The target is the Na+-translocating membrane potential-generating system MpsC domain-containing protein from Actinomycetota, or possibly one domain of it. The site is mostly helical, with leucine and phenylalanine side chains among polar and charged ones.

Target sequence: MTASQRESQGGDLRREISRALVELMKETTGRGPGRARTYINENVIVTLLRDTMTKAERTLLDEDKDEAVRDLRRLFQGVLREQAIETVQRITGRKVLAFLSDHALDPDYAIETFILEPGLTNDGS

Starting minibinder, 65 residues: LNLAALFAVESDDPEVLQDAQERAARAYVRLGSISEEDYREFLRAYARLKFAYIEVMKKKKKKKQ

The predicted pose of the binder on its target:
């Protein structure tokens, strides 16, 4: 495998994860495609999502009902967690050991972090 | 506050379910002072509509296989 092929496969992987997580968010929340950027470093994958607010959430936030938005998002975190882990495992072929998820409402960011099993390596120590 | 009507919404159209979620948010916002019971009813109504949306989207995805 050439260096150009590795770069292409790495970029394809990041794009595939970003697209899959955006689609997952659409399927669970109904918001349209947001912006997503995925970073991969060894066994750590981070996807940063922007423009995550649904119309209903915007309505609540515009009227200072921030706590309602947080409570509603908290109720659905378990569903998102299970499906996000399954998605990343399917795409990478590696086990996800931990999933960390958090958000800001203003500015509108969500961050999804996946800790994967490290590769099995006997380089000696 | 007409939360009972929101609990009654049934549809397999995702837009209808999203619109109902928006109506729930607007109904909640119109309340000046709200009891904890009313807040929990709002959360339950919203959650039911969102779970229904998720199920409709799952069904829609299976049909596209």
């Amino acid at each position: 495998m050439t260096a150009s092929q590795r770069e292409s496969q790495g970029g394809d992987l990041r794009r595939e994860i970003s697209r899959a997580l955006v689609e997952l968010m659409k399927e669970t929340t109904g918001r349209g495609p947001g912006r997503a950027r995925t970073y991969i470093n060894e066994n750590v994958i981070v996807t940063l999502l922007r423009d995550t607010m649904t119309k209903a959430e915007r309505t609540l936030l515009d009227e200072d009902k921030d706590e309602a938005v947080r409570d509603l998002r908290r109720l659905f975190q378990g569903v998102l967690r299970e499906q996000a882990i399954e998605t990343v495992q399917r795409i990478t072929g590696r086990k996800v050991l931990a999933f960390l998820s958090d958000h800001a409402l203003d500015p509108d960011y969500a961050i999804e972090t996946f800790i994967l099993e490290p590769g099995l390596t006997n380089d000696g120590s | 506050l007409n939360l009972a009507a929101l609990f009654a919404v049934e549809s397999d159209d995702p837009e209808v379910l999203q619109d109902a979620q928006e109506r729930a948010a607007r109904a909640y916002v119109r309340l000046g002072s709200i009891s904890e019971e009313d807040y929990r009813e709002f959360l339950r109504a919203y959650a039911r509509l969102k779970f229904a949306y998720i199920e409709v989207m799952k069904k829609k995805k299976k049909k596209k296989q």

The binder's second helix lies mainly against target residues Lys55 to Lys65, while its third meets target Ala68 to Phe76 and Lys26 to Gly30. All structures and binding effects here are computed, not measured, and may be mistaken. Each candidate mutates the parent sequence, meaning the best binder so far, and is compared with it.

The first candidate is p.Gln18Ile/p.Glu22Gln/p.Tyr39Phe/p.Phe51Asp. Binder Gln18 touches target Gly30, Glu22 hydrogen-bonds to target Ala56 and Thr59, Tyr39 hydrogen-bonds to target Asp71, and Phe51 meets target Phe76. The result is a large predicted loss. The binder cannot be placed reliably, so its new contacts are unknown, but trading an aromatic ring for a charge beside a phenylalanine may be costly.

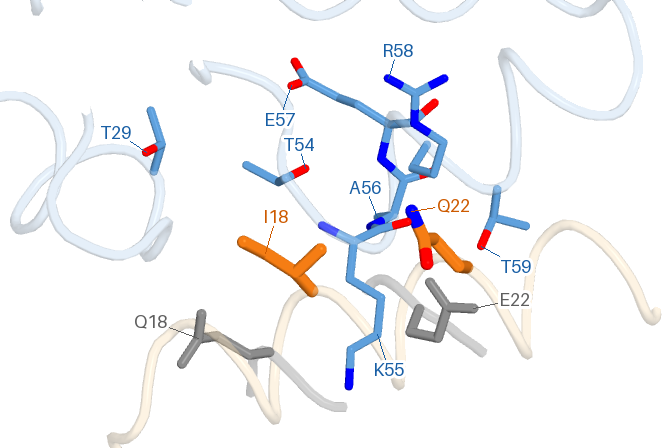
Mutations p.Glu22Gln/p.Gln18Ile overlaid on the parent pose near target Thr29, Lys55 and Thr59, with old side chains gray, new ones orange and target residues blue. Throughout, dashed lines are the polar contacts of just the one model drawn; the text goes by what most predictions agree on, which may be fewer bonds.

Next comes p.Gln21Glu/p.Leu43Ala/p.Tyr46Leu/p.Tyr53Glu. Binder Gln21 grazes target Ala56, Leu43 and Tyr46 share target Leu72, and Tyr53 covers target Thr28 to Gly30 while hydrogen-bonding to the backbone of target Lys26. This candidate is far less likely to bind, by the model. No dependable complex emerges, perhaps because smaller side chains cannot replace the broad surfaces of two tyrosines.

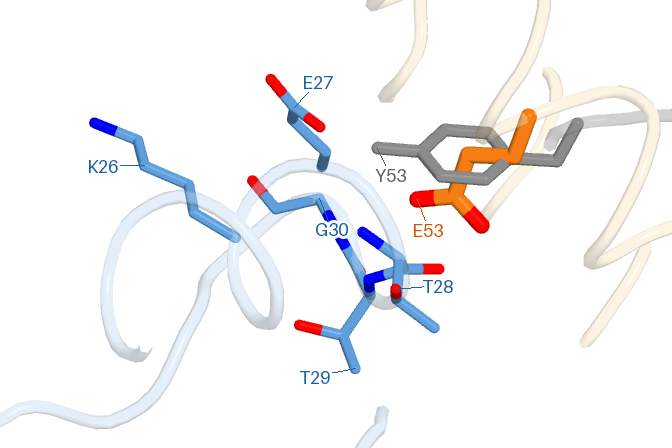
Mutation p.Tyr53Glu beside target Lys26 to Gly30.

In p.Val9Ile/p.Gln18Leu/p.Lys50Gln, binder Val9 is a loop residue with no lasting target contact, Gln18 rests on target Gly30, and Lys50 on target Phe76. Predicted affinity increases, and this becomes the parent sequence. Leu18 and Gln50 keep those partners, and Gln50 adds a hydrogen bond to the backbone of target Thr28. Binder Leu43 also reaches target Asp71 and Tyr53 reaches target Glu27, while Ile54 leaves target Phe76. A neutral amide plausibly suits this partly nonpolar spot better than a charge, though no mutation is tested alone.

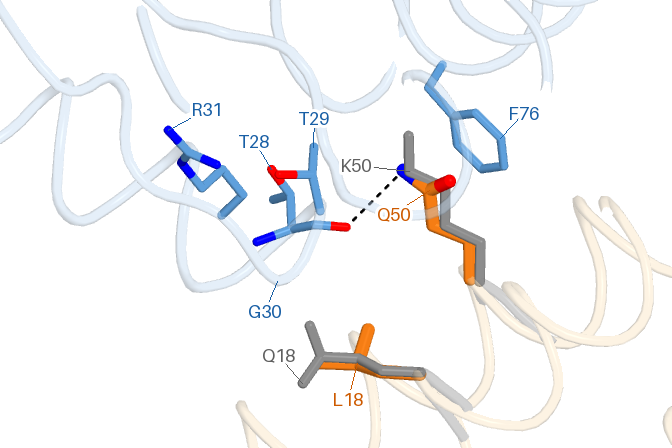
Mutations p.Lys50Gln/p.Gln18Leu with target Thr28, Gly30 and Phe76.

Candidate p.Gln21Tyr/p.Tyr46Trp/p.Tyr53Trp changes binder Gln21, which skims target Thr29 and Ala56, Tyr46, on target Ala56 and Leu72, and Tyr53, bonded to target Lys26. It comes out far behind in the prediction, without a settled position on the target. All three side chains grow, so crowding is a reasonable guess, and the hydroxyl at position 53 disappears.

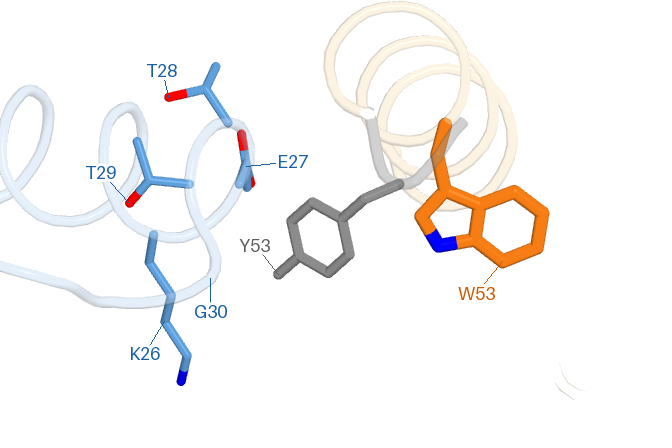
Mutation p.Tyr53Trp overlaid on the parent pose beside target Lys26 to Gly30.

With p.Gln21Leu/p.Tyr39Asn/p.Tyr46Ile, binder Gln21 and Tyr46 change near target Ala56, along with Tyr39, which contacts target Ala68 and Asp71. Predicted affinity decreases sharply. The docking is uncertain, but asparagine and isoleucine probably fall short of surfaces that the tyrosines reach.

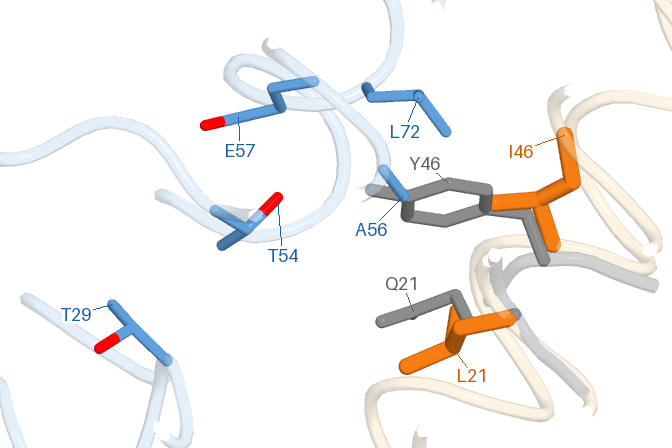
Mutations p.Tyr46Ile/p.Gln21Leu near target Thr29, Ala56 and Leu72.

Consider p.Leu18Thr/p.Val29Tyr/p.Gln50Thr/p.Met57His. Binder Leu18 meets target Gly30, Val29 sits against target Leu60 and Glu63, Gln50 bonds to target Thr28, and Met57 touches target Glu27. The candidate underperforms badly in silico and yields no trustworthy arrangement. Tyrosine may be too bulky at position 29, and threonine too short to keep the glutamine's hydrogen bond.

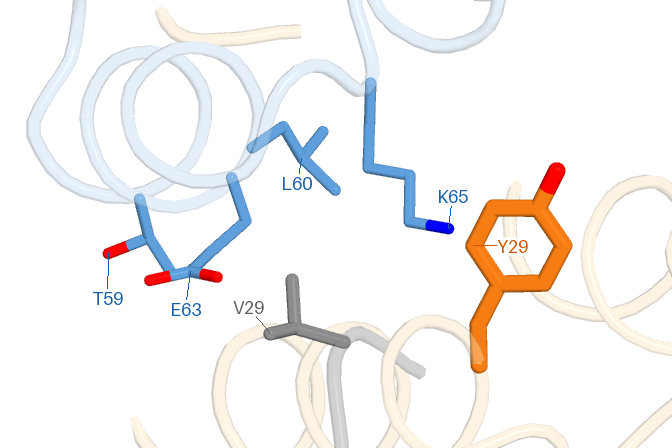
Mutation p.Val29Tyr overlaid on the parent pose near target Leu60 and Glu63.

Candidate p.Asn2Ser/p.Val16Glu/p.Arg23Ala/p.Leu43Glu alters three binder residues without persistent target contacts, plus Leu43, which lies against target Asp71 and Leu72. It brings a predicted gain and becomes the parent sequence. Glu43 leans on target Leu75 instead. Binder Gln21, Arg26 and Tyr53 pick up target Ala56, Thr59 and Thr29, respectively, while Tyr28 leaves target Leu60 and Tyr39 loses its hydrogen bond to target Asp71. These scattered changes suggest that the binder settles a little differently, to which any of the four mutations could contribute.

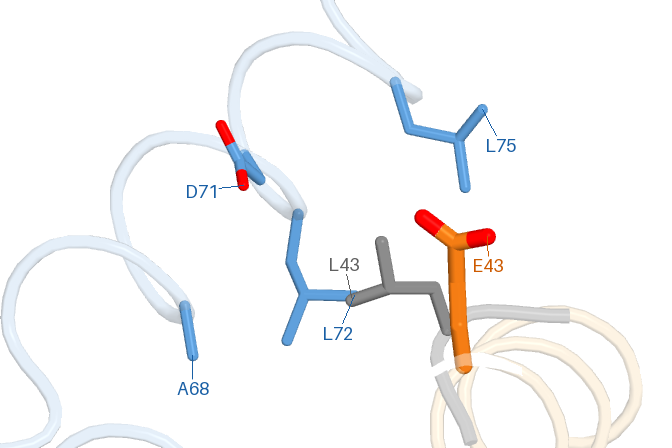
Mutation p.Leu43Glu with target Asp71, Leu72 and Leu75.

In p.Phe7Leu/p.Glu41Leu/p.Glu43Leu, only binder Glu43 has a regular partner, target Leu75. The candidate comes out behind in the prediction. Leu43 returns to target Asp71 and Leu72, Tyr28 regains target Leu60, the Tyr39 hydrogen bond re-forms, and Phe51 reaches target Val79. However, Gln21 loses target Ala56 and Tyr53 loses target Thr29. Recovering a hydrogen bond evidently does not guarantee a better design.

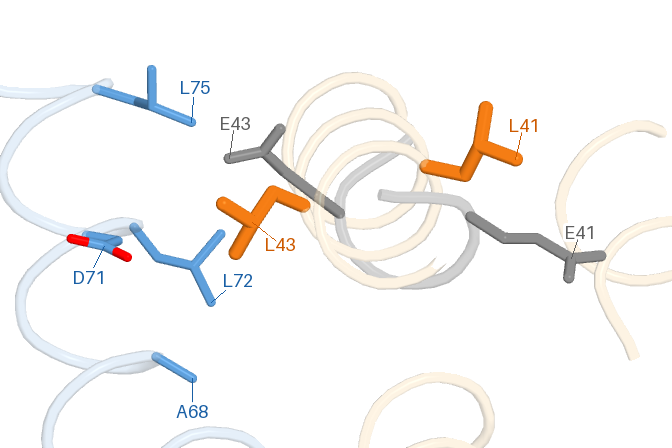
Mutations p.Glu43Leu/p.Glu41Leu with target Ala68, Asp71, Leu72 and Leu75.

The mutations p.Tyr39Lys/p.Phe42His/p.Gln50Glu/p.Ile54Val all fall in the binder's third helix. Tyr39 touches target Ala68, Phe42 spans target Leu60 and Leu72, and Gln50 and Ile54 meet target Thr28. A steep predicted loss follows, with the complex unresolved. Histidine is probably too polar for the leucines, and a charged glutamate cannot donate a hydrogen bond as glutamine can.

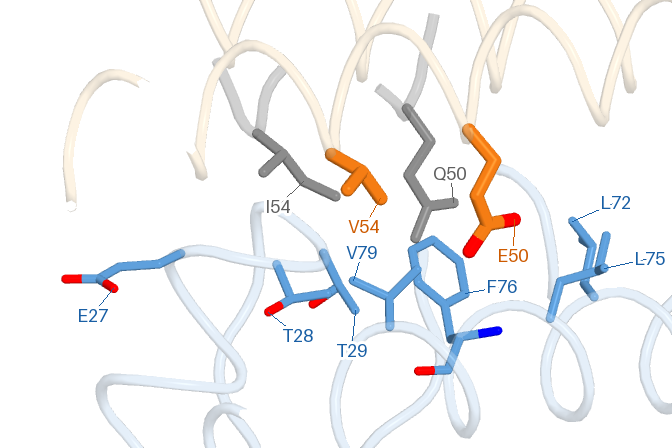
Mutations p.Gln50Glu/p.Ile54Val near target Thr28 and Phe76.

Next is p.Ala25Leu/p.Tyr28Phe/p.Tyr39Glu/p.Phe42Trp. Binder Ala25 nestles among target Ala56, Thr59 and Leu60, Tyr28 meets target Lys65, Tyr39 meets target Ala68, and Phe42 covers target Leu60 and Leu72. By the model, binding becomes much less likely, and no clear placement is found. Enlarging both Ala25 and Phe42 may overfill the space around target Leu60.

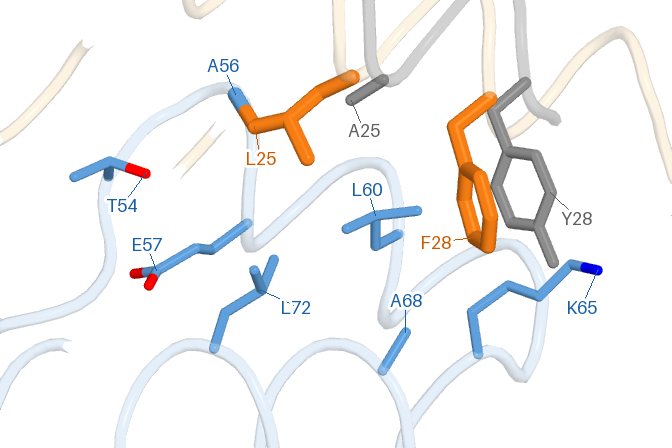
Mutations p.Ala25Leu/p.Tyr28Phe near target Ala56, Leu60 and Lys65.

Candidate p.Glu41Leu/p.Glu43Leu/p.Ala52Ser replaces binder Glu43, on target Leu75, and two residues lacking stable target contacts. It underperforms in silico. Leu43 touches target Leu72, and Tyr28 and Tyr39 recover target Leu60 and Asp71, but Gln21 and Arg26 let go of target Ala56 and Thr59. Both returns to Leu43 hint that glutamate is preferable, yet both include p.Glu41Leu, which could equally be responsible.

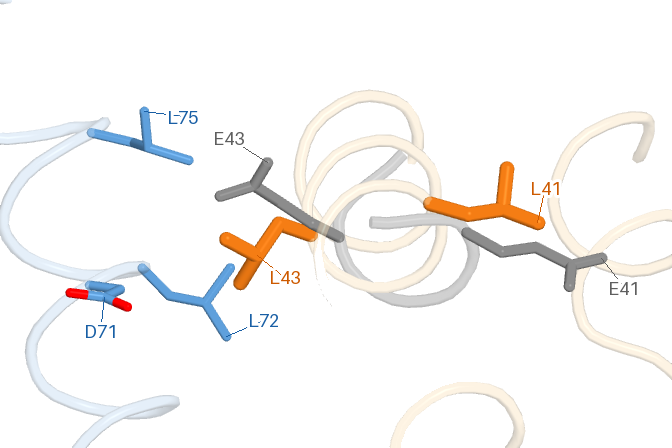
Mutations p.Glu43Leu/p.Glu41Leu with target Asp71, Leu72 and Leu75.

In p.Asp19Glu/p.Phe42Leu/p.Ala47Val/p.Lys61Asn, binder Asp19 and Lys61 start with salt bridges to target Lys55 and Glu27, Phe42 with target Leu60 and Leu72, and Ala47 against target Phe76. Predicted affinity decreases greatly. With no reliable structure, one can only suspect a gap at position 42, crowding at 47, and the missing positive charge at 61.

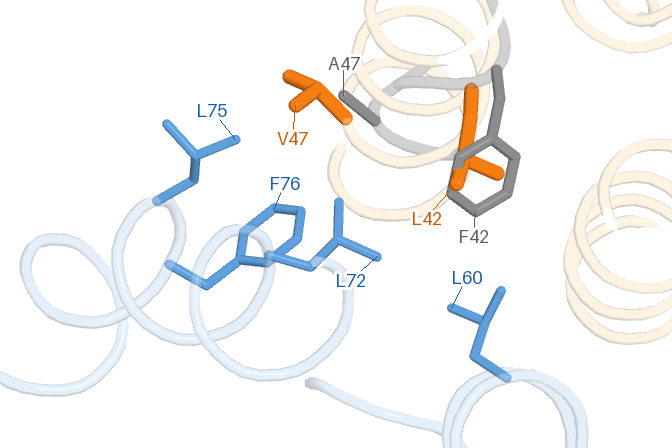
Mutations p.Ala47Val/p.Phe42Leu near target Leu60, Leu72 and Phe76.

Now take p.Glu22Val/p.Val29Leu/p.Ile54Leu/p.Met57Lys. Binder Glu22 lies along target Lys55 and Ala56, Val29 by target Leu60 and Glu63, Ile54 on target Thr28, and Met57 on target Glu27. The prediction puts it far behind and leaves its orientation in doubt. Valine removes a negative charge beside a lysine, and even conservative swaps to leucine may spoil a close fit.

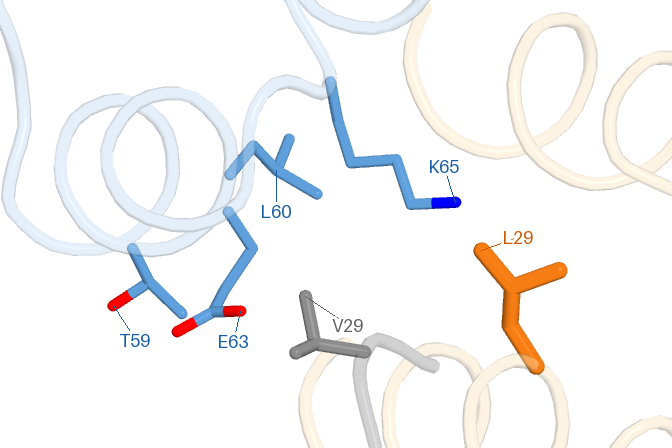
Mutation p.Val29Leu overlaid on the parent pose near target Leu60 and Glu63.

Candidate p.Phe7Glu/p.Tyr46Phe/p.Gln50Lys changes binder Phe7, without a consistent target partner, Tyr46, on target Leu72, and Gln50, between target Thr28 and Phe76. The predicted loss is large, and the binding mode unclear. The starting design docks with Lys50, so lysine alone seems an incomplete explanation. Losing the tyrosine hydroxyl may matter, or Glu7 may disturb the binder's own fold.

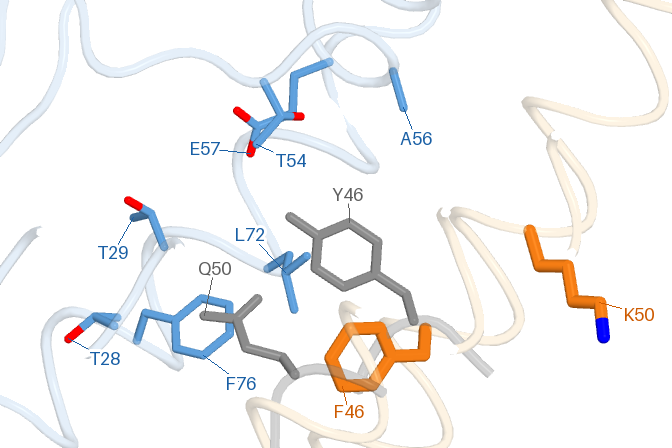
Mutations p.Tyr46Phe/p.Gln50Lys near target Thr28, Leu72 and Phe76.

With p.Leu18Glu/p.Val29Leu/p.Ala47Ser, the affected binder contacts are Leu18 to target Gly30, Val29 to target Leu60 and Glu63, and Ala47 to target Phe76. The model finds this candidate far less likely to bind and cannot seat it convincingly. Two nonpolar contact residues turn polar, which may hurt, and leucine at position 29 again accompanies a loss without being isolated.

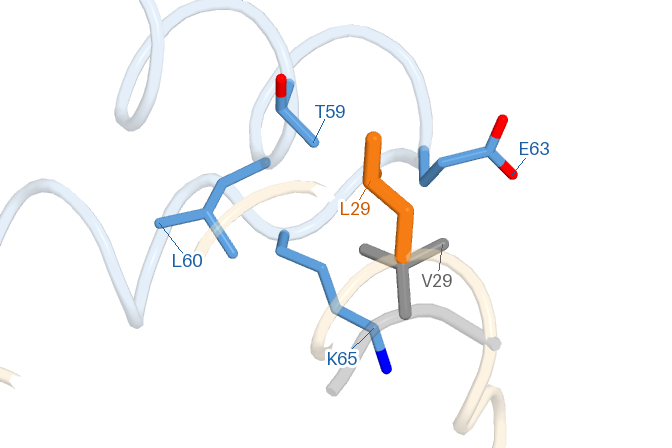
Mutation p.Val29Leu superimposed on the parent pose beside target Thr59, Leu60, Glu63 and Lys65.

In p.Ala25Met/p.Tyr28Ile/p.Ser33Tyr/p.Phe51Tyr, binder Ala25 faces target Ala56, Thr59 and Leu60. Tyr28 rests on target Lys65, which the binder's loop residue Ser33 just brushes, and Phe51 meets target Phe76. The candidate underperforms severely in silico, with no well-defined complex. As with leucine earlier, methionine may not fit the alanine's space.

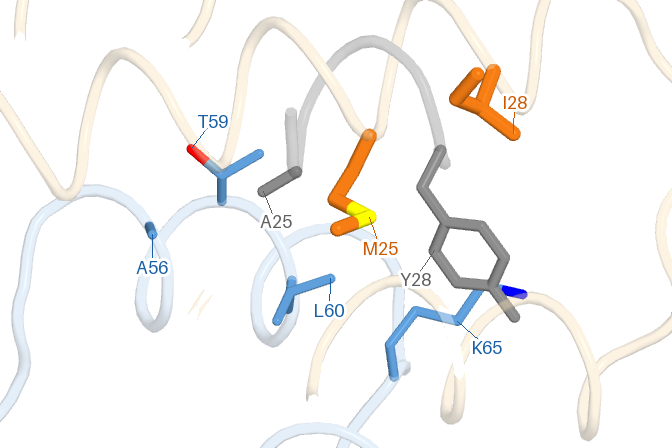
Mutations p.Tyr28Ile/p.Ala25Met overlaid on the parent pose near target Ala56, Leu60 and Lys65.

Candidate p.Arg26Asn/p.Tyr28Lys/p.Gln50Phe/p.Met57Asn replaces binder residues that touch target Thr59, Lys65, Thr28 and Glu27, in that order. Predicted affinity decreases steeply, and new contacts cannot be assigned. Phenylalanine has no side-chain group for the glutamine's hydrogen bond, and binder Lys28 may repel target Lys65.

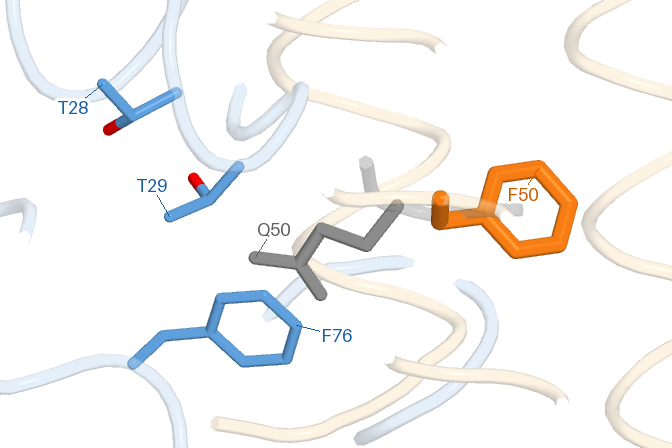
Mutation p.Gln50Phe overlaid on the parent pose near target Thr28, Thr29 and Phe76.

For p.Glu22Lys/p.Tyr28Phe/p.Ser33Lys/p.Ile54Phe, recall that binder Glu22 adjoins target Lys55, Tyr28 and more faintly Ser33 touch target Lys65, and Ile54 meets target Thr28. The outcome is a heavy predicted loss with no credible docking. Both new lysines would sit near target lysines, making repulsion a plausible cause.

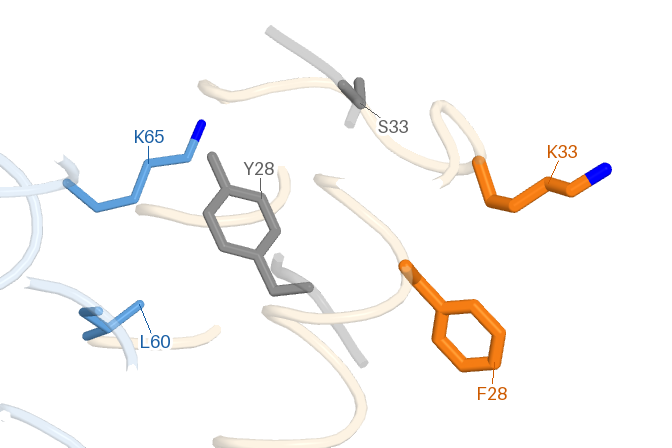
Mutations p.Tyr28Phe/p.Ser33Lys overlaid on the parent pose near target Leu60 and Lys65.

Candidate p.Asp19Asn/p.Tyr39Asp/p.Tyr46Met/p.Met57Phe changes binder Asp19, salt-bridged to target Lys55, and Tyr39, Tyr46 and Met57, on target Ala68, Leu72 and Glu27, respectively. It comes out far behind in the prediction. Met46 keeps target Leu72, Phe57 touches target Lys26 and Glu27, and Tyr28 regains target Leu60. However, Asn19 and Asp39 hold no lasting contacts, Gln21 leaves target Ala56, and Glu43 sits close to the like charge of target Asp71. The lost contacts and this repulsion probably outweigh the additions.

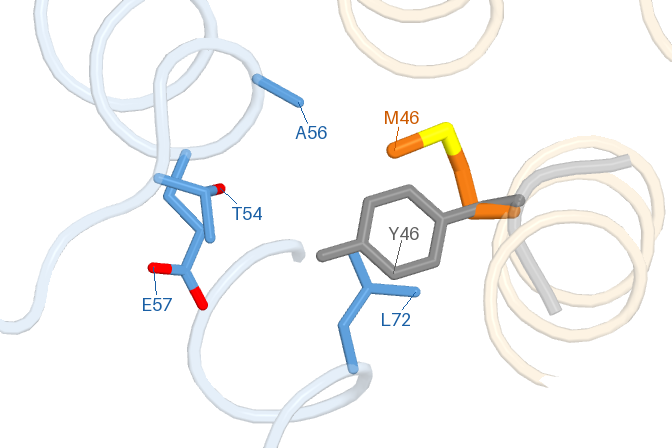
Mutation p.Tyr46Met near target Ala56 and Leu72.

The best design overall carries p.Val9Ile/p.Gln18Leu/p.Lys50Gln together with p.Asn2Ser/p.Val16Glu/p.Arg23Ala/p.Leu43Glu. It comes out far ahead of the start in the prediction, with a confidently modelled interface.

Final sequence: LSLAALFAIESDDPEELLDAQEAAARAYVRLGSISEEDYREFERAYARLQFAYIEVMKKKKKKKQ

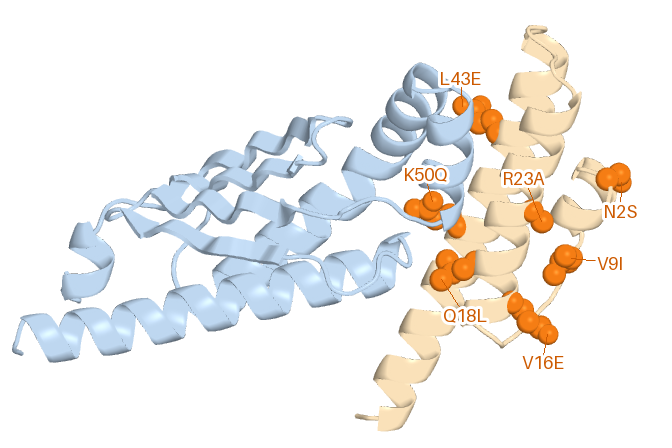
The whole final complex, with the target pale blue, the binder pale orange and side chains that differ from the start as orange spheres.

Because mutations always come in groups, preferences at single positions are inferences. The predictions favor a closely fitted nonpolar center: binder Phe42 and Tyr46 on target Leu72, small Ala25 and Val29 by target Leu60, and Ala47 and Phe51 on target Phe76, flanked by Tyr28 and Tyr39 on target Lys65 and Ala68. Along target Lys26 to Gly30, they favor binder Gln50 and Tyr53 for hydrogen bonds to the backbone, supported by nonpolar Leu18, Ile54 and Met57. At the edges they favor complementary charges, with binder Asp19 and Glu22 by target Lys55 and binder Lys61 by target Glu27, and more tentatively binder Glu43 by target Leu75. They argue against extra bulk at binder positions 25, 29 and 47, replacing the interface aromatics or Gln50, and placing lysines opposite the target's own.